# A minibinder against the strand edge of Salibacter cysteine dioxygenase

A tyrosine, set between a valine and an arginine on an exposed strand, marked this site on cysteine dioxygenase from Salibacter. The starting design, a 63-residue minibinder, paired a strand with that edge and laid a helix alongside. All structures and effects on binding described here came from computational prediction, not from the bench.

Target sequence: MAKINNLKDLVKELERGPVYDTYGSILKNIDIDIKECEPYCTWNDDRHTRNRIFRNGGFELMLTCIKPGQATAIHNYGHQQGWAYIIQGELTEVKYSGGESTGDVAEVYRNKLKKGEMTYINDYEGMHQFVNESDKPVIALHLFVEPFEYWKAFNTESGAFEDVKSVYDSDHTAEFES

Starting binder: GRLVYENDDFIAYLDDDDILVMRSKRDPDRVVRLQPAPLSNGELSDEQLAILIRSARHQLRYV

Each trial mutated the parent sequence, meaning the best binder up to that point.

## The strand edge and the helix face

Trial 1 combined A37E and V63A. The binder's A37 had rested against target E107 and V108, and its V63 against target M118, T119 and Y120. Engineered into the parent sequence, the mutations loosened predicted binding. The new glutamate sat near the like charge of E107, while the alanine lost M118 and Y120. Either could have been responsible.

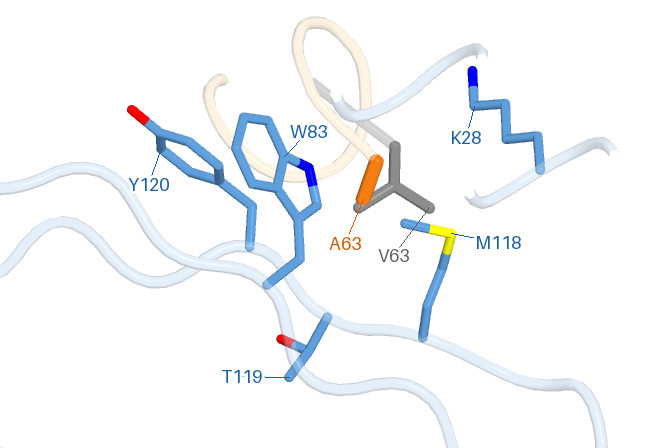
V63A near target K28, M118, T119 and Y120, with the old side chain gray, the new one orange and target residues blue. The close-ups each come from a single predicted structure, whose polar contacts are dashed; some don't hold up in repeat predictions, and the text doesn't count them.

Trial 2 made R33H, L34A, Q48E and L52F. Binder R33 had grazed target R110 and N111, L34 and L52 had leaned on target Y109, and Q48 had hydrogen-bonded to the target backbone at V108. The predicted affinity trailed far behind the parent's. The variant could not be placed reliably, perhaps because both leucines around Y109 changed size at once.

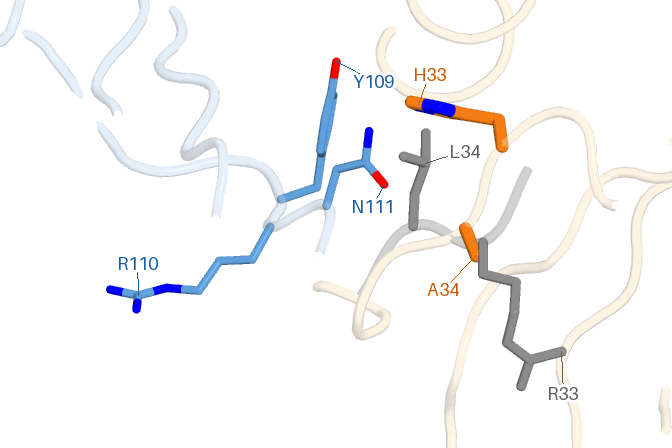
L34A and R33H, overlaid on the parent's pose, near target Y109, R110 and N111.

Trial 3, Q59R, replaced a binder glutamine that had hydrogen-bonded to target T119 and the Y120 backbone. Judged against the parent, the variant's modelled hold was firmer, and it became the parent sequence. The arginine traded those bonds for a salt bridge with target E93, which plausibly outweighed them and the loss of binder Q35's backbone bond to target R110.

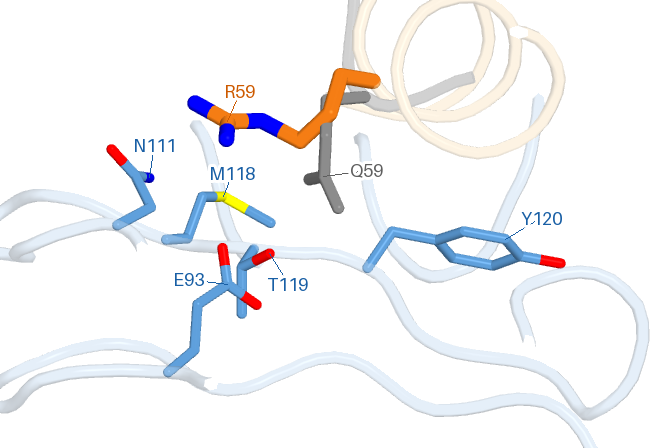
Q59R among target E93, T119 and Y120.

Trial 4 brought Q35N, Q48N, L52F and R54Q. Binder Q35 had skimmed the target strand, Q48 and L52 had touched target V108, L52 also Y109, and R54 had bonded to the backbone of target Y124. With these in place, the binder was predicted to underperform the parent badly. No dependable pose emerged. L52F recurred from trial 2, but was never tested alone.

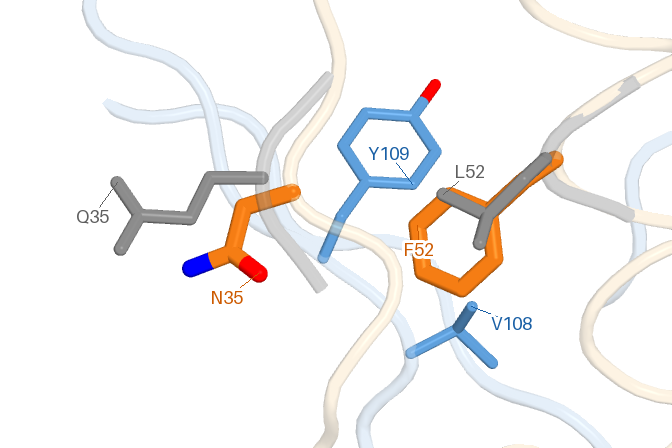
Q35N and L52F, superimposed on the parent's pose, beside target V108 and Y109.

## Along the helix

Trial 5 paired H58W with R59N. Binder H58 had touched target Y120 and hydrogen-bonded to E125, while R59 had bridged to target E93. The pair tightened predicted binding, and both mutations were carried forward. Tryptophan spread across target Y120, N122 and Y124, asparagine restored the bonds to T119 and the Y120 backbone, and binder Q35 paired with target R110 again. Broader aromatic burial and recovered hydrogen bonds may both have contributed.

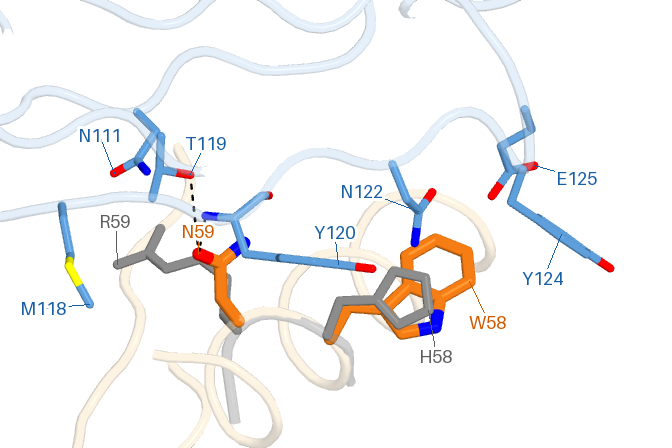
H58W and R59N against target T119, Y120, N122 and Y124.

Trial 6 made Q35P, I51L, L52E and R54E. Binder Q35 had paired with the target's R110 backbone, I51 had touched its K95 and V108, L52 its Y109, and R54 had formed a salt bridge with its E125. Computed affinity fell far below the parent's, and no credible complex was found. The suspects were several: proline lacks a backbone NH, L52E charged a hydrophobic contact, and R54E would face another acid.

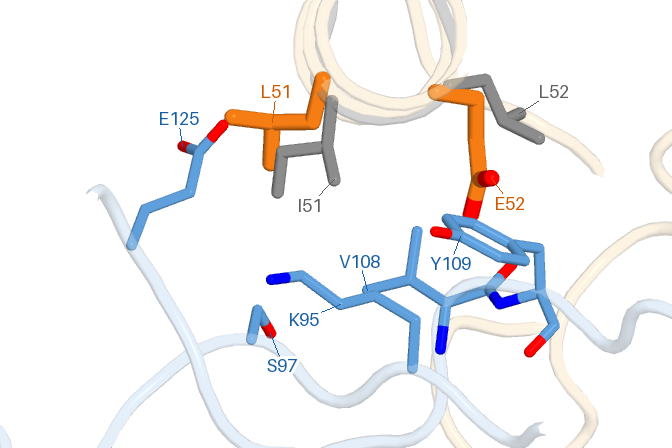
I51L and L52E, laid over the parent's pose, near target K95, V108 and Y109.

Trial 7, E47L, changed a binder residue with no lasting target contact. The predicted hold was neither firmer nor looser, so the parent stayed. The leucine only brushed target S97, probably burying too little to matter.

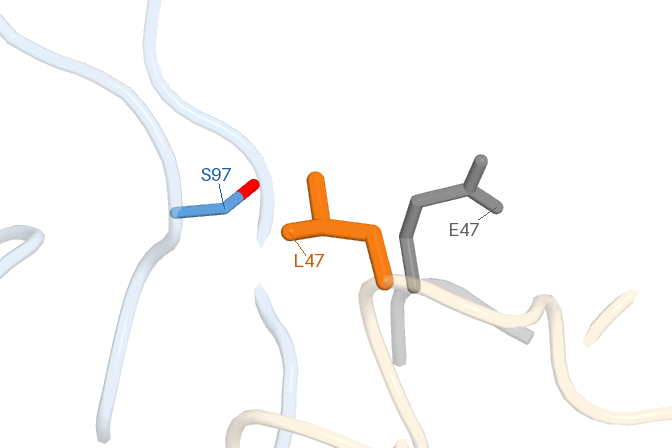
E47L beside target S97.

Trial 8 combined I51K and R54P, removing the binder isoleucine against target K95 and V108 and the arginine paired with target E125. The variant greatly underperformed the parent in the prediction. Lysine kept V108 but lost the like-charged K95, while proline gave up the salt bridge and may have distorted the helix.

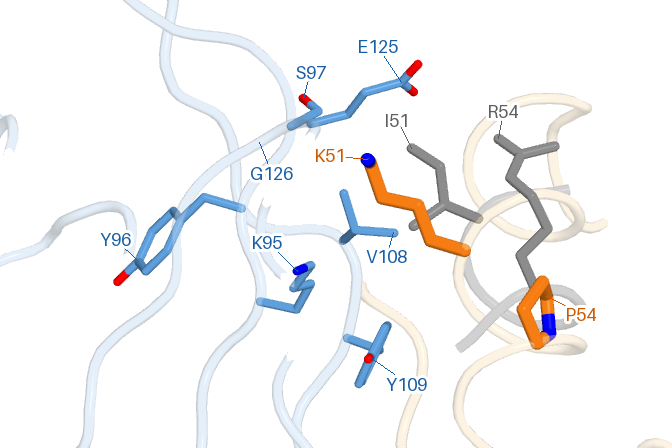
I51K and R54P near target K95, V108 and E125.

Trial 9 tested I51Y alone, at that same contact with target K95 and V108. The mutation loosened modelled binding. Yet the tyrosine additionally reached target S97, Y109 and E125 and hydrogen-bonded to the Y96 backbone. The contacts did not explain the loss, though a compact side chain may simply fit better here.

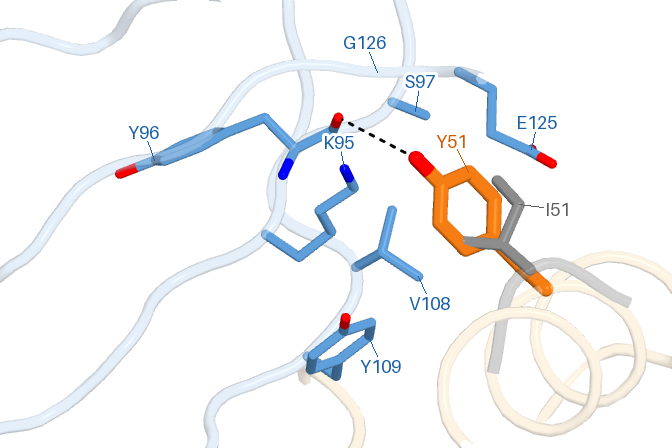
I51Y among target K95, Y96, S97, V108, Y109 and E125.

## Around the central tyrosine and the rim

Trial 10 made A37M, I51P, S55D and R61Y. Binder A37 had adjoined target E107 and V108, I51 had met K95 and V108, S55 had hydrogen-bonded to target Y109, and R61 had grazed target D21 and T22. Expected affinity trailed the parent's by a wide margin, and the binder's position was unresolved. A proline within the helix was a plausible, unproven cause.

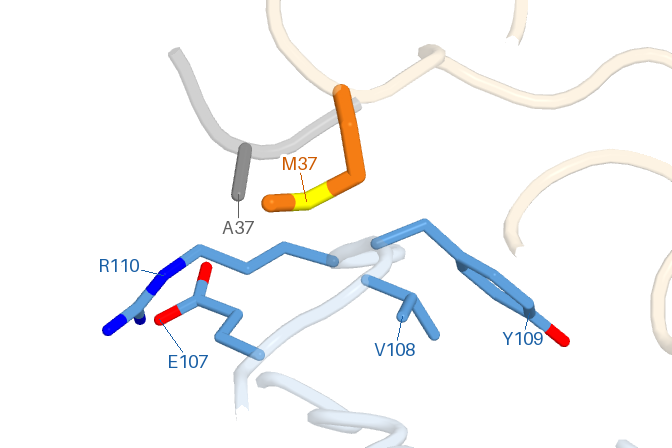
A37M beside target E107, V108 and Y109.

Trial 11, A50R, altered a binder alanine that made no persistent contact with the target. The modelled hold was essentially unchanged, and the mutation was not kept. The arginine found no steady partner either.

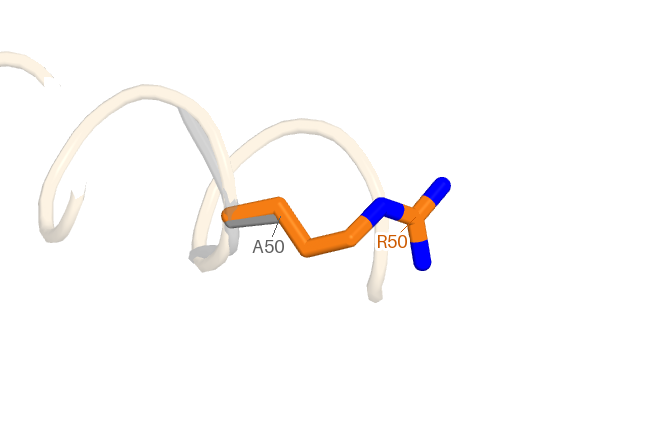
A50R, with no target residue near enough to draw.

Trial 12 combined L34Y, Q35E, A50R and S55D. Binder L34 had lain against target Y109 and N111, Q35 had paired with the R110 backbone, A50 had been free, and S55 had bonded to Y109. With all four in place, the binder was predicted to outperform the parent, and succeeded it. Y34 kept the leucine's partners, E35 added contact with target R110, R50 bridged to target E125, and D55 bridged to target K95 while still bonding to Y109. Charge complementarity probably helped, but no single mutation could be credited, and A50R alone had been neutral.

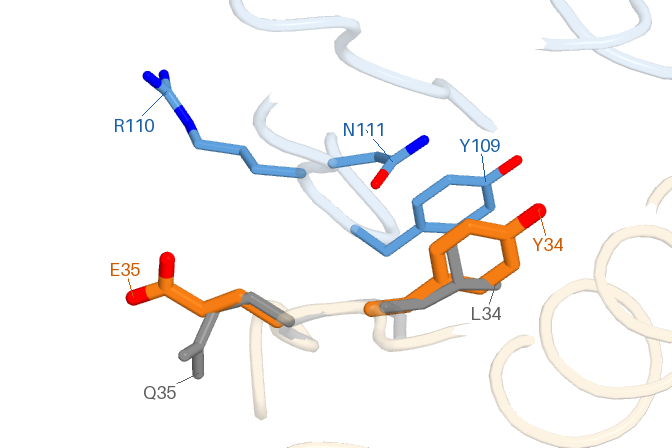
Q35E and L34Y along target Y109, R110 and N111.

Trial 13, S40E, changed a binder loop residue that stood clear of the target. It preserved predicted binding and was not retained. The glutamate also stayed clear, although the binder's distant Y62 shifted toward target G24.

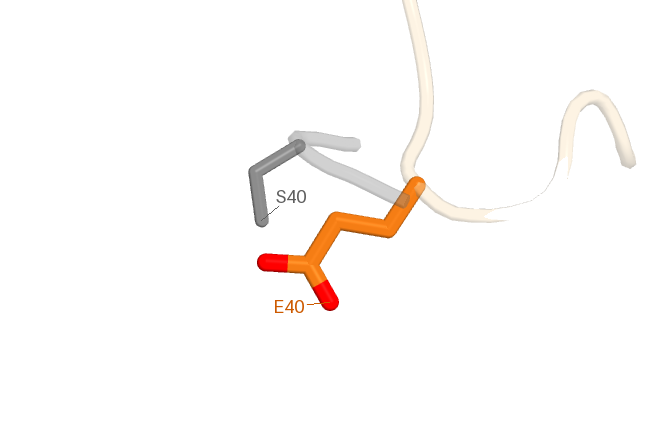
S40E, with no target residue within drawing range.

Trial 14 made R50D and I51Q, where the binder had bridged to target E125 and touched K95 and V108. The predicted affinity trailed that of the parent. Aspartate found no partner, glutamine kept only V108, and binder D55 now lay close to the like-charged E125. Lost charge pairing and poorer hydrophobic packing were both plausible causes.

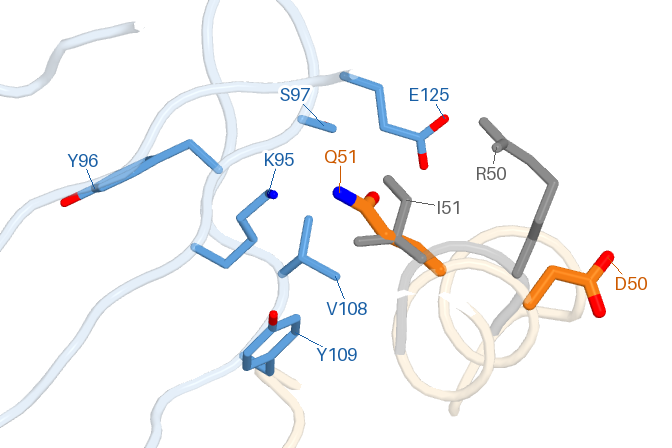
I51Q and R50D near target K95, V108 and E125.

## The helix tip and the paired strand

Trial 15, N59F, replaced the binder asparagine bonded to target T119 and the Y120 backbone. Judged against the parent, the modelled hold was looser. Phenylalanine lost both bonds and merely skimmed target M118. Glutamine, arginine and asparagine had all found polar partners here, suggesting that the position needed one.

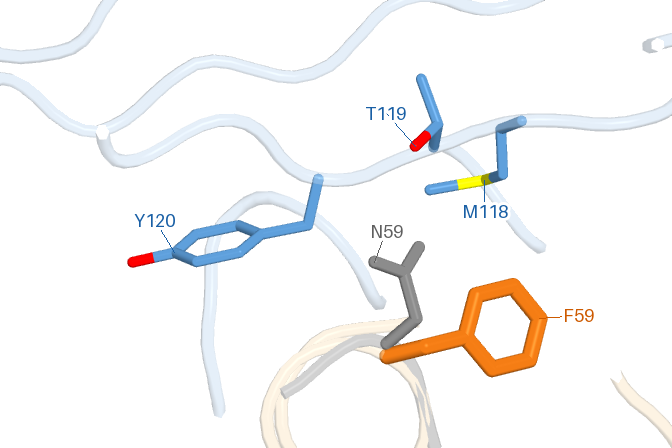
N59F beside target M118, T119 and Y120.

Trial 16, R61P, removed a binder arginine then in a salt bridge with target D21. With proline in place, the binder outperformed the parent in the prediction and became the new parent sequence. The P61 backbone hydrogen-bonded to target K28, and binder Y62 bonded to target T22 and W83 and settled against G24, while V63 left M118 and T119. Proline may have stabilized this arrangement of the helix tip, though a similar shift in trial 13 had brought no gain.

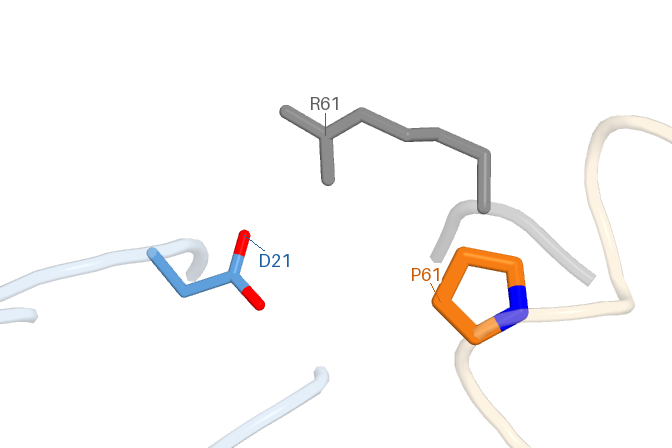
R61P near target D21.

Trial 17 paired E35H with P36R. Binder E35 had met target R110 through backbone bonding and packing, and P36 had lightly touched V108 and Y109. The mutations sharply loosened predicted binding. Histidine kept the backbone bond, but the pose shifted, parting binder I51 from target V108, R54 from E125 and Y62 from Y120. Losing the acid beside R110, or the proline's rigidity, may have unseated the binder.

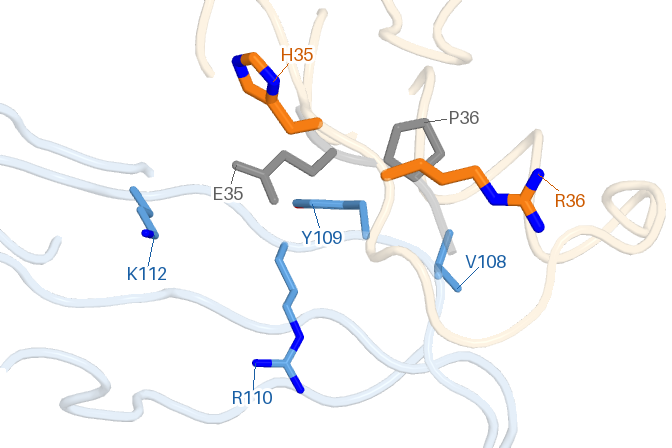
E35H and P36R along target V108, Y109, R110 and K112.

## What the site wants

The best design came from trial 16 and carried L34Y, Q35E, A50R, S55D, H58W, Q59N and R61P. Its predicted binding was far better than the start's, with a confidently modelled interface.

Final binder: GRLVYENDDFIAYLDDDDILVMRSKRDPDRVVRYEPAPLSNGELSDEQLRILIRDARWNLPYV

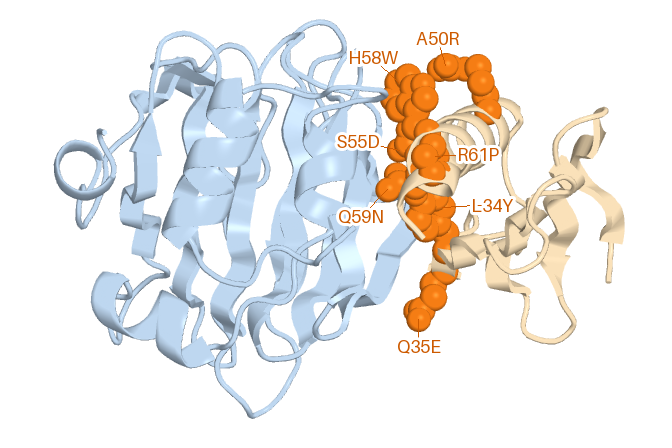
The final complex, with the target pale blue, the binder pale orange and side chains that differ from the start as orange spheres.

The predictions favored backbone pairing from binder positions 35 and 37 to target R110 and V108, with glutamate at 35 and a small residue at 37. Target Y109 was best surrounded by binder Y34, L52 and a hydrogen-bonding D55, with a compact hydrophobic I51 against V108. Binder arginines at 50 and 54 complemented target E125. Around target Y120, the models preferred aromatics at binder positions 58 and 62, a polar side chain at 59 and proline at 61. Several of these preferences rested on grouped mutations or on residues never varied, and single changes at 40 and 47 made little difference.

The clearest things to avoid were tyrosine at 51 and phenylalanine at 59, each predicted to weaken binding on its own. Combined mutations also argued, less firmly, against acids facing target E107 or E125, replacing binder L52 or P36, and proline at 35, 51 or 54.